# Designing an antibody Fv against ribosomal protein uL29

The target is the archaeal large ribosomal subunit protein uL29.

Target sequence: MSIVHPTELRDMTPAEREAELEDLQTELMNSEAVKATGGQPENPGRISELRKAIARIKTIQREEGDLD

Starting Fv, with VH and VL each numbered sequentially: VH: QVQLVQSGAEVKKPGASVKVSCKASGYTSISNSVNWMRQAPGQGLEWMGWILRRSGVTKYADKFQGRVTFTLDTSISTAYMELSRLRSDDTAVYYCARGQLGLYGFAYWGQGTLVTVSS VL: DVVMTQSPLSLPVTLGQPASISCRSSQSLLLSNGDQYFHWYLQKPGQSPQLLIYKGSNRFSGVPDRFSGSGSGTDFTLKISRVEAEDVGVYYCMQSLYDPQTFGQGTKLEIK

This is the structural model for those sequences.
Amino acid sequence: MSIVHPTELRDMTPAEREAELEDLQTELMNSEAVKATGGQPENPGRISELRKAIARIKTIQREEGDLD
Amino acid sequence: QVQLVQSGAEVKKPGASVKVSCKASGYTSISNSVNWMRQAPGQGLEWMGWILRRSGVTKYADKFQGRVTFTLDTSISTAYMELSRLRSDDTAVYYCARGQLGLYGFAYWGQGTLVTVSS
Amino acid sequence: DVVMTQSPLSLPVTLGQPASISCRSSQSLLLSNGDQYFHWYLQKPGQSPQLLIYKGSNRFSGVPDRFSGSGSGTDFTLKISRVEAEDVGVYYCMQSLYDPQTFGQGTKLEIK
């Protein structure tokens, strides 16, 4: 799954950004659970990529006033 | 100029499925989401949900949950809406719509696809 | 669900006269950054809807300046300073802050 670009994130509605965030958080949780049980991540660096994408969305949510 | 071109009108029997396509051209200023609406004859507009083009994440209005599926074919810039277990009250014009970058309204609408469900 | 209530539902207007359409949202559409997820559309006879006003008060590209949007939070107004024949159709307000996104019932503007 490609990383969502900052310009695209700013053009989403609050509901769309929240849905994108939840999707990435679910993927991260699953990847971390596989790693914790001794499994192998599908792609090297995917966990780091997911963490960066999640941080970017949260920053944009604050800038856009999505309110939490 | 952005255009959204939808597939042609369809006539279906109750219980069948319909799949409406929405092809976009002129990409540089359009939003990431594709939204679907419908309008029953003589009635107002009803939002059915959206799909995010980059991730494929979907949101469906509760009344359509379990009957509607949104999909994408990014290689031909086309979004699809499939509605199953059709009923006569699904007779409507179906629209795809997208925003312009920097806007939250639907700046671009397809021409509409009439779906008629009759026995 | 957020209910969008338009008034009036039928609006006969004499050419050249002003027109005003109200829309009330059952919940505030104003965010802390000042943005309002509220929009106006016109559906001319036999056509797809077209965007007139986005974010409460911003005219979309190509929309004549006789159209203006105002209001805040829950109460919004679309004004046409001088109605022209091409303004005939059904006007819809819409909120996009909460899913399901919802439209008003429509206001049919006619030339009398």

All structures here are modeled, so read every effect on binding as a prediction rather than a measurement.

## The heavy-chain loops

What does VH L52K do in CDR-H2? It is predicted to diminish binding, and the starting design remains the running best. Leucine rests against target E16 and E20, so lysine might seem a natural partner for these acids. The variant yields no reliable pose, however, which leaves the cause unclear.

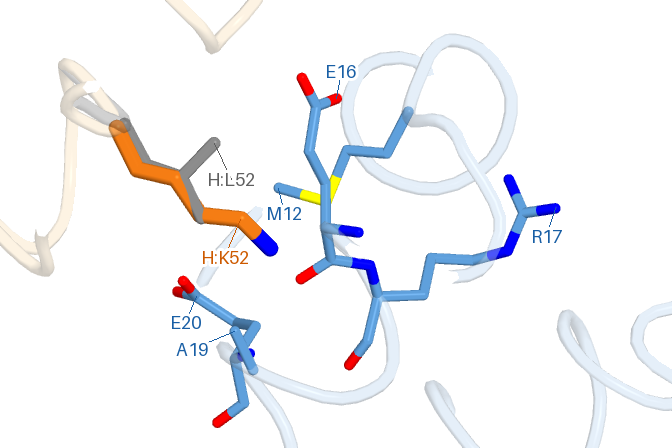
VH L52K laid onto the earlier design's pose near target E16 and E20, with the old side chain gray, the new one orange and target residues blue. Throughout, dashed lines are the polar contacts of just the one model drawn; only those that persist from model to model count as bonds in the text.

How does VH Y104L fare in CDR-H3? It is predicted to boost binding and becomes the running best. Tyrosine lies against target M12, whereas leucine meets neighboring D11. The smaller, nonaromatic side chain may fit more easily, though the change of partner alone does not explain the gain.

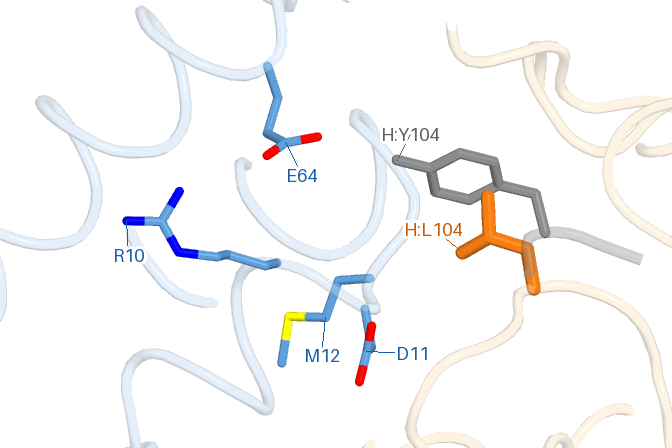
VH Y104L beside target D11 and M12.

## CDR-L1 and the target's tail

What follows from VL L31R? Predicted binding rises, and the mutation is carried forward. Leucine only grazes the target, while arginine hydrogen-bonds to the backbone of target G65 and D66 and leans on D66. VL S32 also gains a backbone hydrogen bond with target D68, although VL Y37 loses contact with target T13. A hydrogen-bond donor probably suits the exposed carbonyls of this C-terminal loop better than a hydrocarbon does.

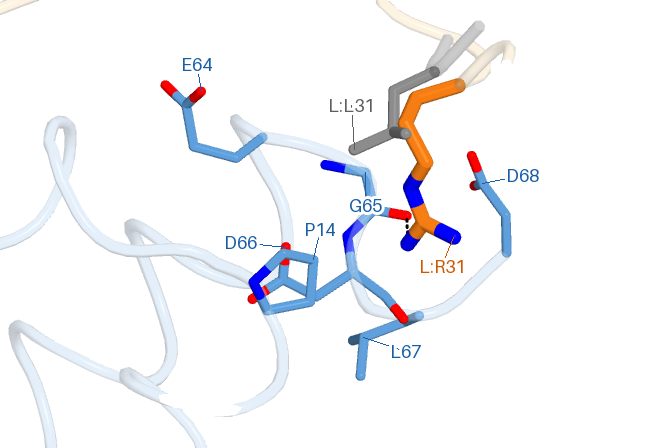
VL L31R near target G65, D66 and D68.

And with lysine there, in VL R31K? Modeled binding is about the same, so arginine stays. Lysine keeps the bond to the target's G65 backbone and packs there, giving up the contacts with D66. Those particular contacts appear dispensable.

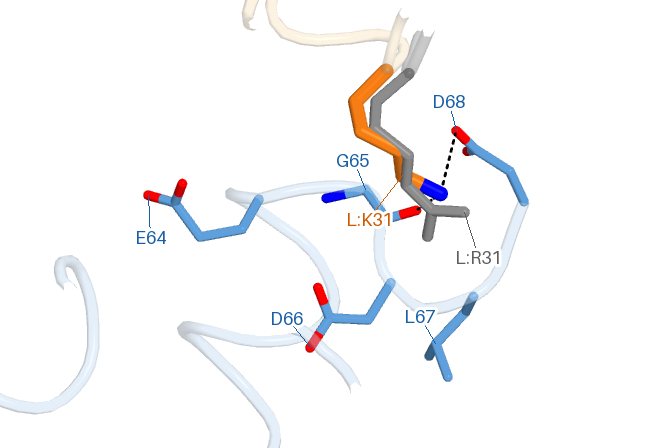
VL R31K beside target G65 and D66.

## CDR-H2 and the target's helix

What happens with VH S55F? This variant is predicted to diminish binding and is set aside. Serine hydrogen-bonds to target E20; phenylalanine instead presses against target E20 and L24, and the bond between VL S32 and target D68 disappears. The added packing seems a poor trade for a hydroxyl that partners a carboxylate.

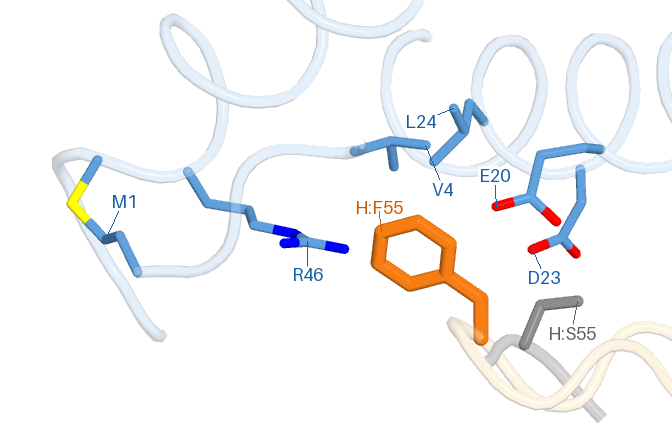
VH S55F near target E20 and L24.

## The light-chain loops

How does the interface respond to VL N33H? Predicted binding hardly moves, and asparagine is retained. In the running best, asparagine simply touches target E64. Histidine keeps that contact and adds a hydrogen bond to the E64 backbone, showing that an extra modeled bond need not bring an advantage.

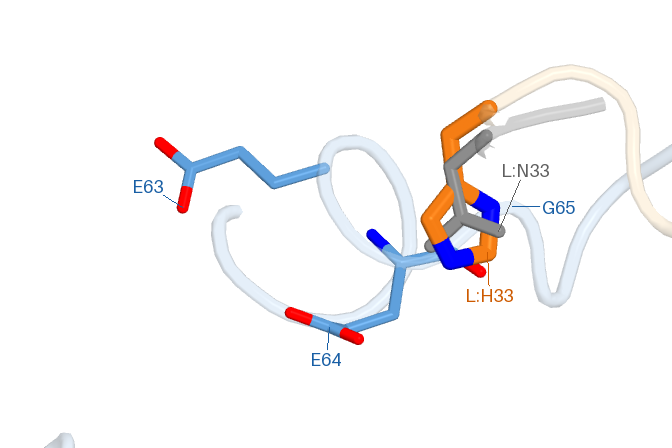
VL N33H alongside target E63, E64 and G65.

What about the shorter, neutral side chain of VL R31N? It leaves expected binding much as it is, and the running best stands. Asparagine bonds to the target backbone at E64 instead of G65 and D66, while VL S32 loses its bond to target D68. Since arginine, lysine and asparagine perform alike, donating a hydrogen bond to this stretch of backbone probably matters more than charge.

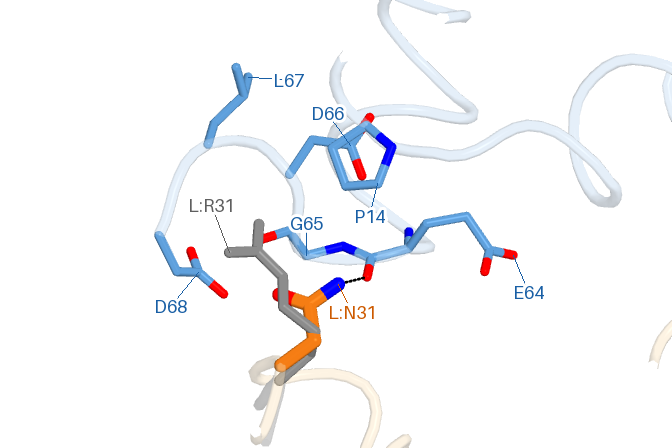
VL R31N near target E64, G65 and D66.

What does VL S96N do in CDR-L3? A boost in binding is predicted, and this variant becomes the running best. Both serine and asparagine only brush target T13. Elsewhere, VL D99 comes to rest on target A15, while VL S32 loses its bond to target D68 and VL N33 its packing on target E64. The loops may settle differently, but the mutated residue's own contacts offer no explanation.

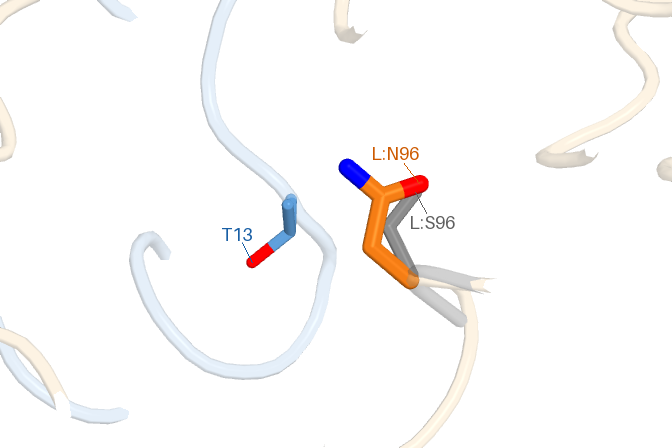
VL S96N beside target T13.

## Around the target's acidic side chains

How does VH R54H compare in CDR-H2? Computed binding stays level, so arginine is kept. Arginine touches target V4 and forms a salt bridge with target E8; histidine touches both and hydrogen-bonds to E8. A polar contact can apparently stand in for the charged pair.

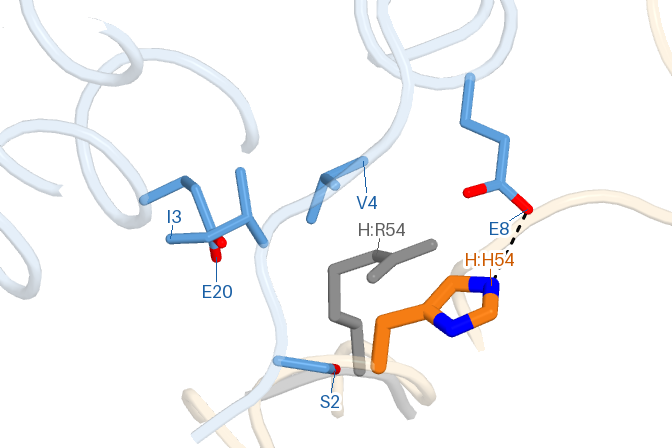
VH R54H near target V4 and E8.

What does VL R31K do now that VL N96 is present? Again, little change in binding is predicted, and arginine remains. Both residues now form a salt bridge with target D66, bond to the G65 backbone and sit near the like charge of target R17. Lysine adds a bond to the target's E64 backbone but packs less on D66, and the two seem interchangeable.

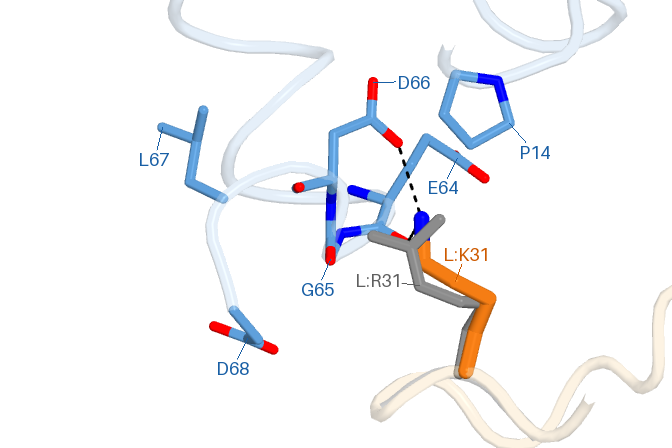
VL R31K with target E64, G65 and D66.

And lysine two positions along, in VL N33K? Predicted binding is essentially unchanged, and the mutation is not adopted. Asparagine at this stage hydrogen-bonds to target E64, whereas lysine merely skims target R62 through G65. No salt bridge forms despite the nearby acids, and the lost bond appears to cost little.

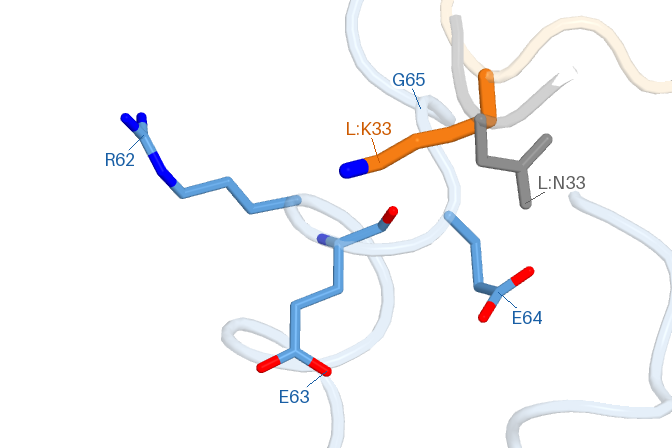
VL N33K near target R62, E63, E64 and G65.

What comes of VH L101Y in CDR-H3? The variant roughly matches the running best in modeled binding, so leucine stays. Either side chain lies against target D11, and the larger ring finds no additional partner.

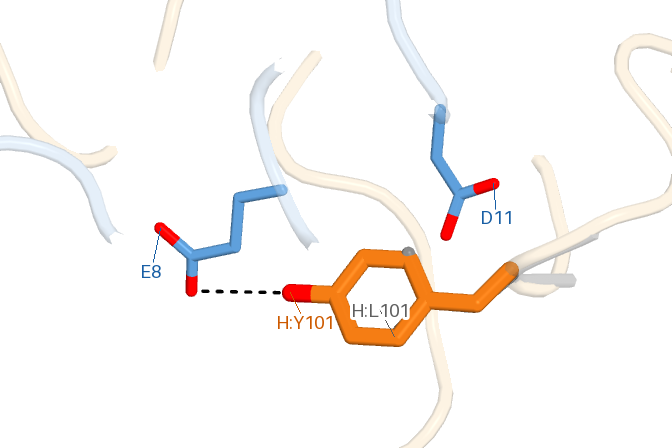
VH L101Y beside target E8 and D11.

## Across the heavy-chain face

What is the effect of VH L52N? It is predicted to boost binding and joins the running best. Leucine's packing against target E16 and E20 gives way to a hydrogen bond with target E8. VH N32 also gains a bond to E8, and both it and VH R54 now pack there, although VH W50 loses contact with target A15. A compact amide plausibly helps organize a polar network around E8. The earlier lysine result suggests that polarity alone is not enough.

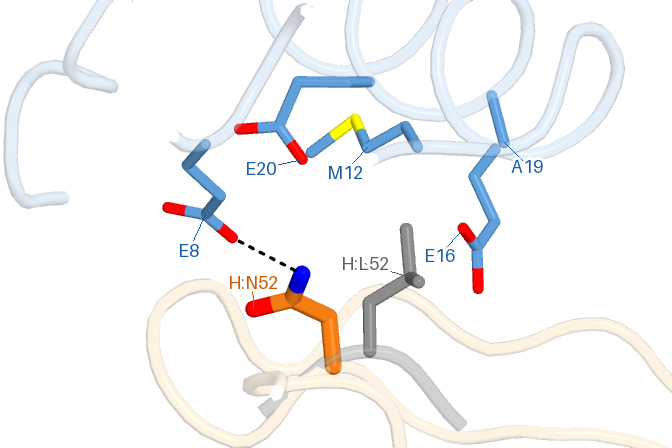
VH L52N among target E8, E16 and E20.

How does VH L103F fare in CDR-H3? It makes no appreciable difference to predicted binding and is left out. Neither leucine nor phenylalanine holds a consistent contact with the target, so the ring probably has nothing to engage.

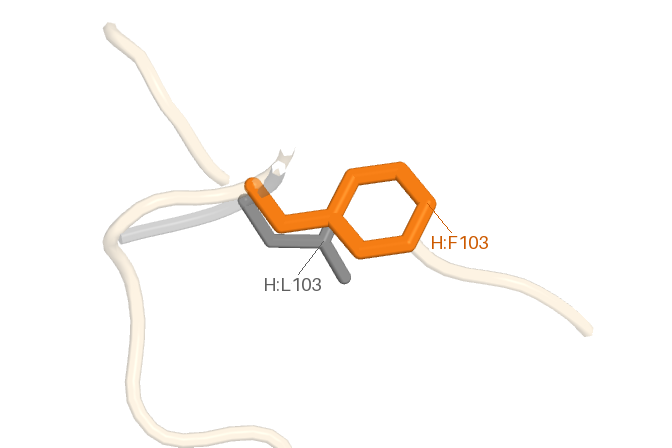
VH L103F, with no target residue close enough to be drawn.

What happens with VH S33K in CDR-H1? Binding is predicted to diminish sharply, and serine is kept. Its hydrogen bond to target E16 becomes a salt bridge with packing, while VH L104 gains contact with target D11 and VL Y37 bonds to the target's M12 backbone. However, VH W50 and V57 both lose target A19, and VH S55 loses its bond to target E20. The long lysine may push CDR-H2 off the helix, costing more than the salt bridge returns.

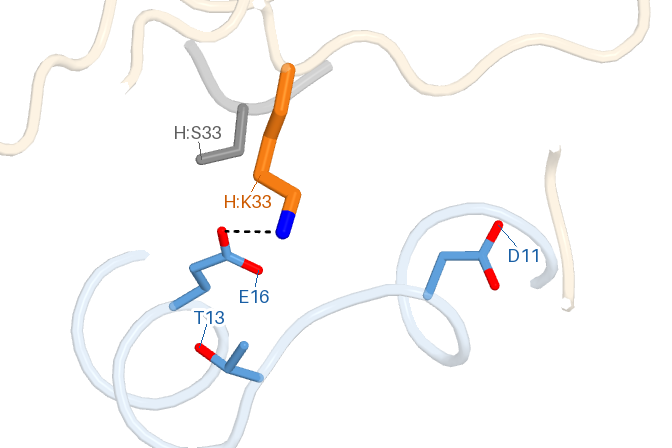
VH S33K near target D11, T13 and E16.

What about VH L103V? Expected binding holds steady, and the running best is unchanged. Valine, like leucine, has no lasting contact with the target. Farther away, VL S32 gains a backbone hydrogen bond with target D68 and VL R31 loses its salt bridge with target D66, with no evident net effect.

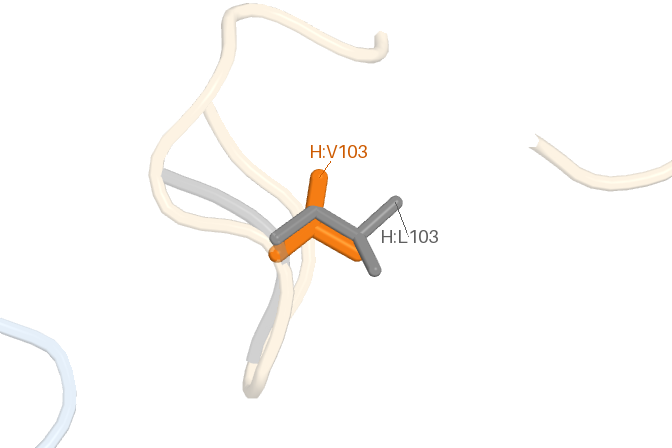
VH L103V, with no target residue within drawing range.

How does VH S55Y turn out? It is predicted to diminish binding greatly and is not carried forward. Tyrosine reaches the backbone of target I3 and lies against target V4 and E20, but gives up serine's hydrogen bond to E20. VH N32 and N52 also lose their bonds to target E8, and VH R54 its salt bridge with E20. Together with the phenylalanine variant, this suggests that a bulky ring fits poorly here, even one bearing a hydroxyl.

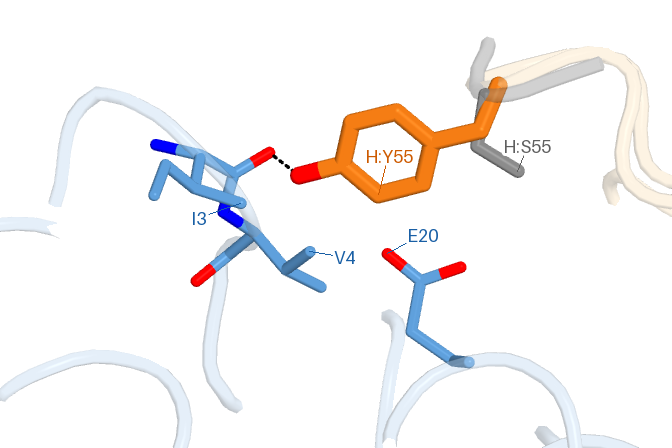
VH S55Y beside target I3, V4 and E20.

## The whole interface

The overall best design combines VH L52N and Y104L with VL L31R and S96N. Its predicted binding is far better than that of the start, and its interface is modeled with moderate confidence.

Final sequence: VH: QVQLVQSGAEVKKPGASVKVSCKASGYTSISNSVNWMRQAPGQGLEWMGWINRRSGVTKYADKFQGRVTFTLDTSISTAYMELSRLRSDDTAVYYCARGQLGLLGFAYWGQGTLVTVSS VL: DVVMTQSPLSLPVTLGQPASISCRSSQSLLRSNGDQYFHWYLQKPGQSPQLLIYKGSNRFSGVPDRFSGSGSGTDFTLKISRVEAEDVGVYYCMQNLYDPQTFGQGTKLEIK

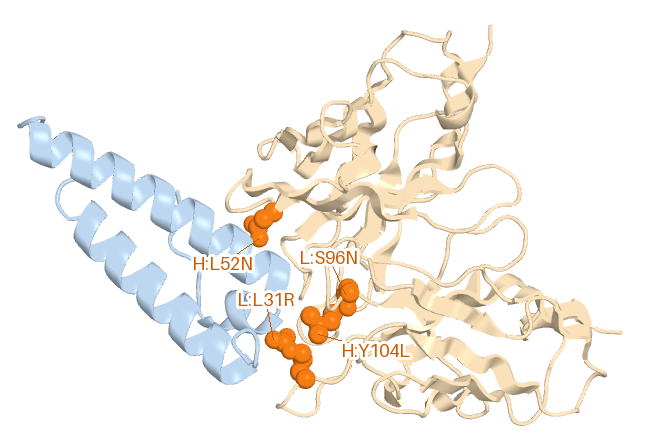
The final complex, with the target pale blue, the binder pale orange and side chains that differ from the start as orange spheres.

Against this acidic surface, the predictions favor compact hydrogen-bonding side chains: VH N32 and N52 at target E8, VH S33 at target E16, and VH S55 at target E20. VH R54 bridges E8 and E20, though histidine does about as well in an earlier background. Alongside them, VH W50 and V57 cover the helix around target A19, and VH L101 and the G102 backbone hold target D11. Leucine is preferred to tyrosine at VH 104, while VH 101 and 103 tolerate the replacements tried.

On the light chain, the models favor a hydrogen-bond donor at VL 31 for the backbone of the target's tail, whether arginine, lysine or asparagine. They prefer asparagine to serine at VL 96, next to target T13, with VL Y37 and L97 against target P14 and VL D99 against target A15. VL 33 is more permissive.

The predictions argue against aromatic rings at VH 55 and lysine at VH 33 or 52. At these positions, a small polar side chain that fits appears to count for more than added bulk or positive charge.